# Shaping a minibinder against a Chitinophagaceae gliding motility protein

The target, a gliding motility protein from Chitinophagaceae or possibly one domain of it: MKKLYVSGALLLATFFSFAQQRDPKAKAILDEVSTKFKTYQTVSANFAYSIQNAQGKVLSKKSGTVNMKGQKFNISFGNNKIISDGTTIWNYDPSSKEVTVNTANKSESTITPQKLFTDFYNKDFMYVMGNDSKIGSKTVTNIIMQPIDKNKPFSRLYLAIDKAAKTVVGTTVVEKGGNRYVYMISSLKPNVPMPDTQFTFDKAKYPGVEVVDLR

The 64-residue starting minibinder: EDFFFDFGSAIGFFLFVLLNPDFLIPPEPKSKKIREDPDNEEAIEEAIEEFWRKMVEFLQEYFR

The site was a broad, largely hydrophobic face of strands, bordered by loops and helical residues. The binder's first helix lay against target F37, M68, L116 and I185, the following loop reached target F154, V173 and Y181, and the third helix covered target Y49, F73, F77 and I82.

Every structure and outcome here was computed, and none was measured. Each candidate was built on, and compared with, the best design so far, which we call the template.

## I25L

The I25L candidate probably bound more strongly than the start. In the binder's loop, isoleucine had rested on target F154, V173 and Y181; leucine kept Y181 and reached P153. The pose also shifted, giving binder S31 a hydrogen bond to target E175, so the gain may have extended beyond one side chain. This became the template.

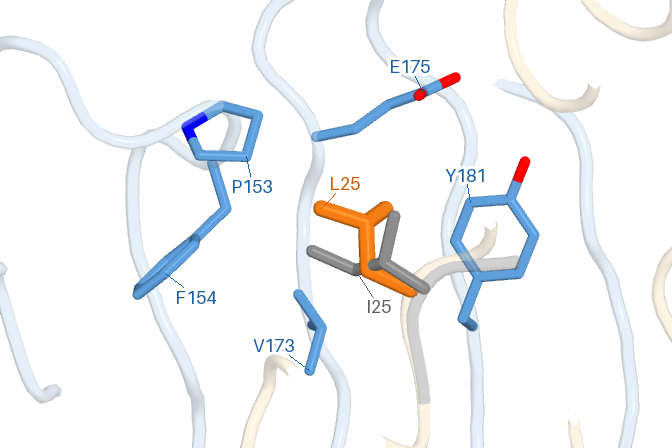
I25L near target P153, F154, V173 and Y181, with the old side chain gray, the new one orange and target residues blue. Here and below, any dashes link polar atoms that lie close in one sampled model; the discussion ignores those that don't recur across predictions.

## F16Y

The effect of F16Y on predicted engagement was negligible, and the template stayed. Either ring in this first-helix position lay against target L116, suggesting room for the extra hydroxyl but no reward for it.

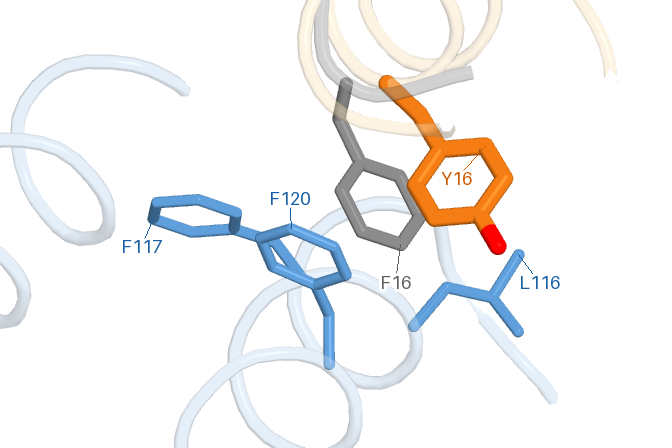
F16Y beside target L116, F117 and F120.

## F5L and P21H

Together, F5L and P21H were expected to leave affinity intact. Binder position 5 went from no steady contact to grazing target Y40 and Q41. In the loop, H21 kept proline's contact with target F154 but exchanged V173 for K152. Binder L25 picked up V173, perhaps compensating. We kept the template.

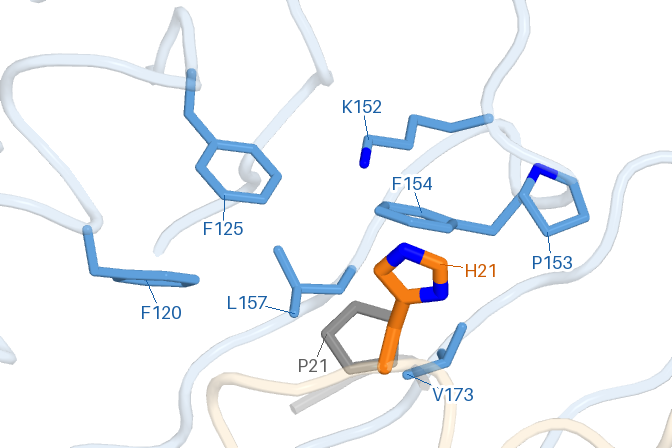
P21H among target K152, F154 and V173.

## I34V and L59N

Prediction placed I34V with L59N far below the template, and no credible bound arrangement emerged. Binder I34, in the second helix, had touched target I51, while L59, in the third, had nestled against target F73, I75 and I82. A polar amide would suit that greasy patch poorly, although the shortening at 34 could also have contributed.

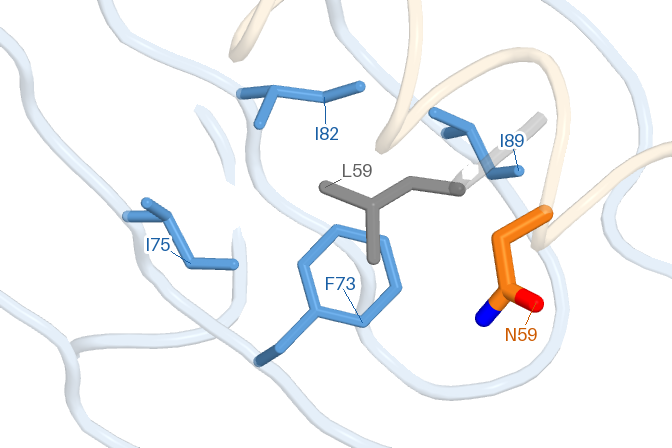
L59N, overlaid on the template's pose, near target F73, I75 and I82.

## S9G

With S9G, the modelled hold on the target was unchanged, as was the template. Just before the first helix, serine had only brushed target K38, and glycine only brushed target M68. There was apparently little to lose.

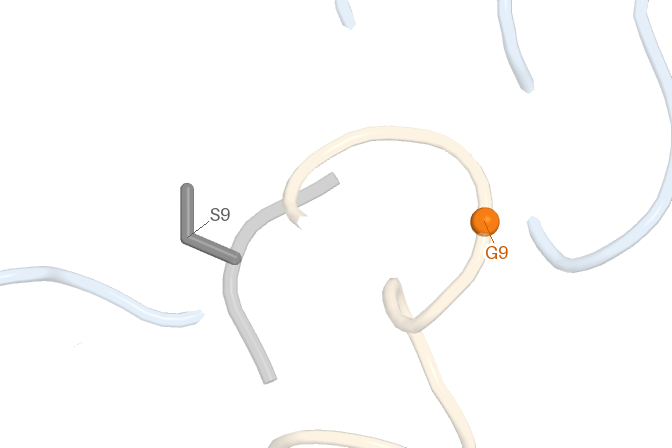
S9G, with the old binder overlaid on the new pose and no target residue near enough to draw.

## S9I, V56A and Y62H

The candidate combining S9I, V56A and Y62H was judged a far worse binder in prediction, with no reliable placement on the target. Binder S9 and Y62 had merely skimmed target K38 and S107, but V56 had sat against target I82 and N91. Alanine might have left a gap, or isoleucine might have crowded position 9; we could not separate the three.

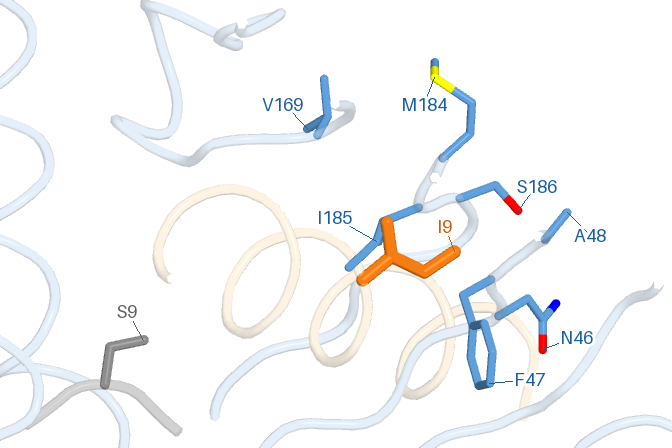
S9I, overlaid on the template's pose, near target F47, M184 and I185.

## V56Y

The V56Y candidate probably bound far less strongly, and it too lacked a trustworthy pose. This time the replacement stood alone. A small, branched side chain on the third helix had fitted against target I82 and N91, and a tyrosine ring was plausibly too bulky for that space.

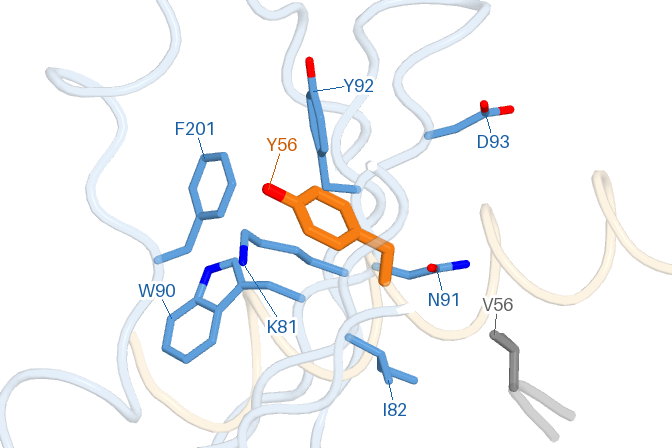
V56Y, overlaid on the template's pose, near target I82, W90, N91 and Y92.

## G12S, F14L and E61K

The combined effect of G12S, F14L and E61K was improved predicted engagement. In the first helix, position 12 went from no steady contact to lightly touching target I111, T112, P113 and L116, and position 14 moved from target V66 to I185. In the third helix, K61 gained a hydrogen bond to target N105, but through its backbone, which did not demonstrate a role for the charge. None could take sole credit, and all three entered the template.

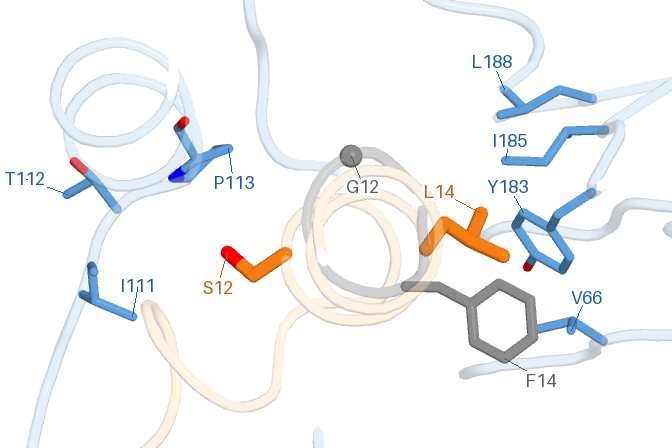
F14L and G12S near target V66, I111, P113 and I185.

## P26E

P26E in the binder's loop was expected to lower affinity, and we left it behind. Glutamate still lay on target Y181, but elsewhere binder I34 lost target I51 and binder F51 lost target F47. Proline restricts the backbone, so it may have helped position the rest of the chain.

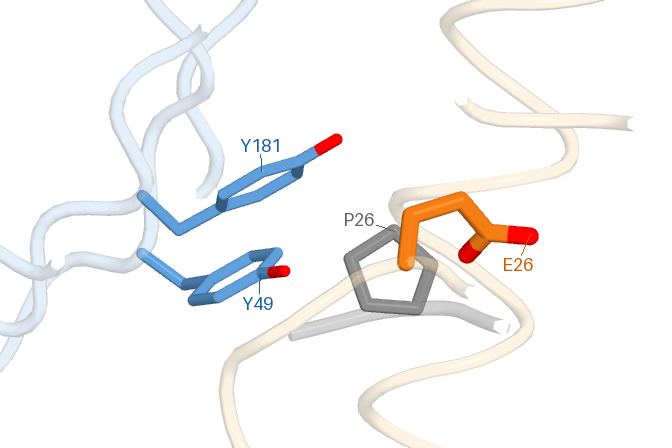
P26E beside target Y49 and Y181.

## F16L, L24N and F51L

The model ranked F16L, L24N and F51L together far below the template. Binder L16 still met target L116. In the loop, N24 preserved the backbone hydrogen bond to target Y49 but lost packing against Y49 and T171. On the third helix, F51 had joined target F47, Y49, F77 and Y183, whereas leucine reached only Y49. Thinning these neighboring hydrophobic contacts seemed the likeliest cause, though no replacement was isolated.

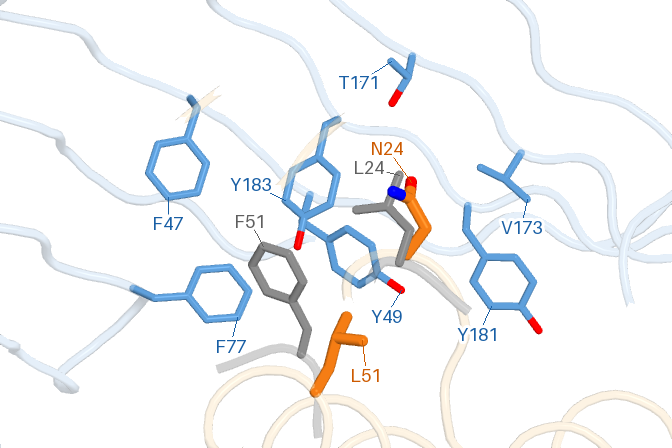
L24N and F51L among target F47, Y49, F77, T171 and Y183.

## L15S and L18I

With L15S and L18I in the first helix, the computed hold was about the same, so the template stood. Binder L15 had contacted target F37, P113, L116 and F117, while serine scarcely reached F37. I18 kept most of leucine's packing and its backbone hydrogen bond to target T171. The contacts did not explain why losing so much at 15 cost so little.

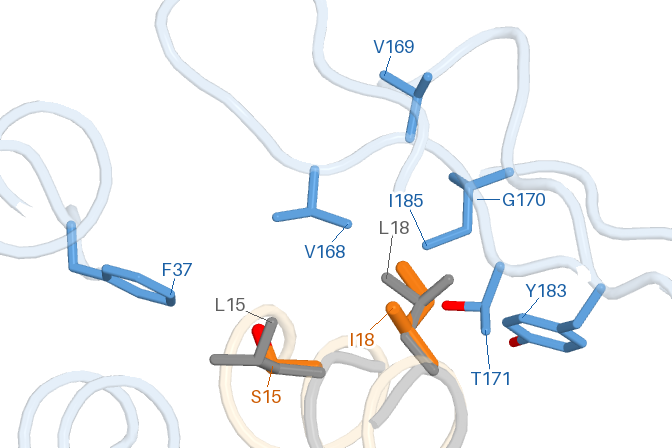
L18I and L15S near target F37, V168, T171 and I185.

## L18I

On its own, L18I was judged equivalent in predicted binding and was not adopted. Like leucine, isoleucine lay on target V168, G170, T171, Y183 and I185, with the backbone bond intact. It therefore seemed unlikely to have masked a large penalty from L15S.

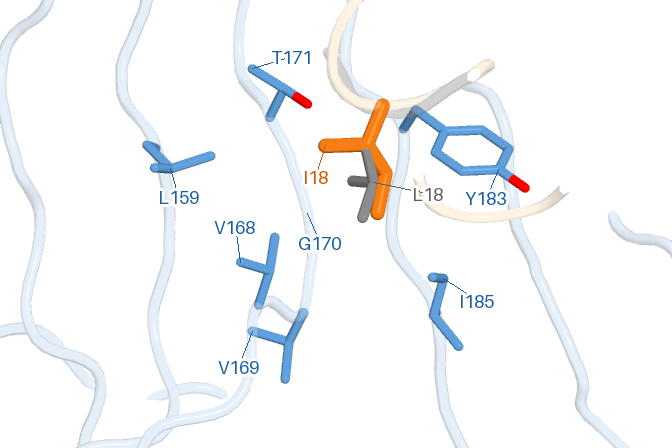
L18I against target V168, G170, T171, Y183 and I185.

## F4Q and F63Y

The candidate with F4Q and F63Y probably bound as strongly as the template, which we retained. Position 4 traded a glancing contact with target S107 for similarly faint ones along target S109 to T112. Y63 kept target F73 but lost M68. Both ends of the binder appeared to tolerate some added polarity.

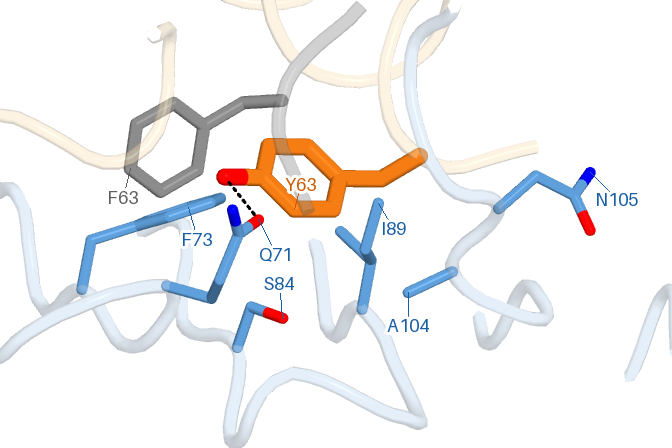
F63Y near target Q71, F73 and N105, with the old binder overlaid on the new pose.

## V17F and P29G

Together, V17F and P29G improved predicted engagement, and both joined the template. In the first helix, phenylalanine met target Y183 as valine had, perhaps offering a broader surface. Position 29, in the second helix, had no steady contact before or after, though glycine could have let the chain settle differently. Binder P21 gained target L157, and K61 lost its bond to target N105. The credit could not be divided.

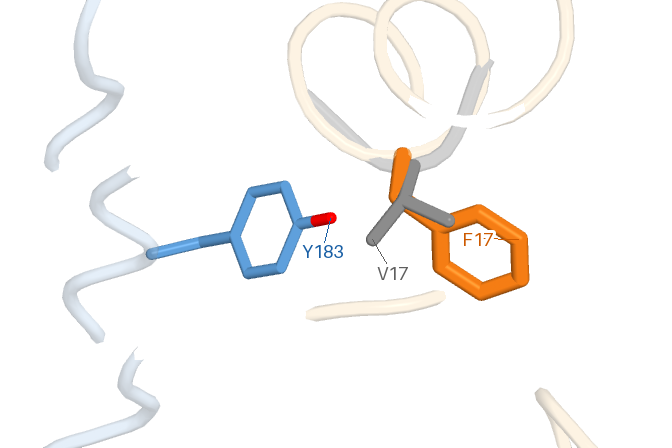
V17F beside target Y183.

## L18M, R35A and L59H

L18M, R35A and L59H together were expected to lower affinity. Binder M18 kept leucine's contacts and added target V169. However, alanine at 35 in the second helix removed a salt bridge to target E175, and histidine at 59 kept target F73 and I75 but lost I82. Either loss could have mattered, and the template stayed.

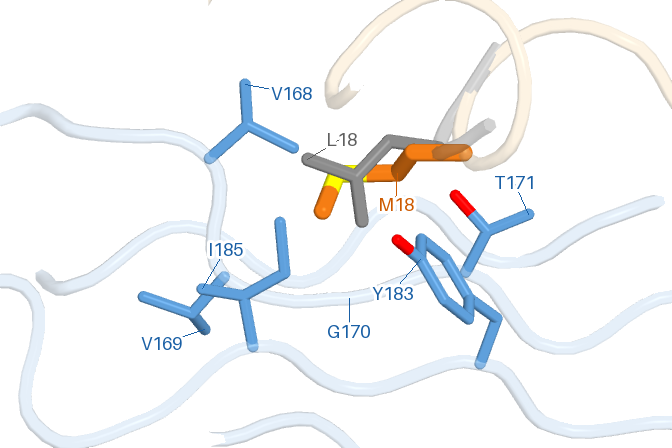
L18M among target V168, V169, T171, Y183 and I185.

## The resulting design

The best design came from the V17F and P29G candidate and also carried I25L, G12S, F14L and E61K. Its predicted binding was far better than the start's, with a confidently modelled interface.

Its sequence: EDFFFDFGSAISFLLFFLLNPDFLLPPEGKSKKIREDPDNEEAIEEAIEEFWRKMVEFLQKYFR

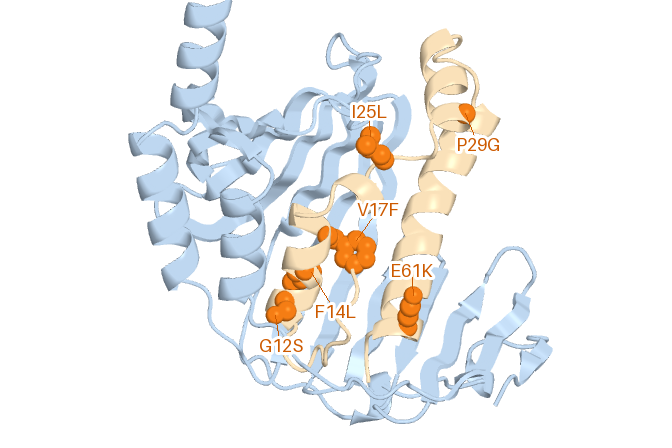
The final complex, with the target pale blue, the binder pale orange and side chains that differ from the start as orange spheres.

## What this target wanted

The predictions favored broad hydrophobic coverage. In the first helix, that meant leucine or isoleucine at 18, with its backbone bonded to target T171; S12, L14 and F17 arrived in successful combinations. In the loop, they favored leucine at 25 and proline at 26 by target Y181, and probably leucine at 24 against target Y49.

On the third helix, binder I48 and W52 made extensive contacts, though neither was varied. The models supported a compact valine at 56 and, less directly, aromatic F51 among the target's rings and nonpolar L59 by target F73 and I82. Binder R35 supplied a salt bridge to target E175.

The clearest things to avoid were tyrosine at 56 and glutamate at 26. Polar side chains at 24 or 59, and smaller ones at 35, 51 or 56, were suspect, but appeared only alongside other replacements.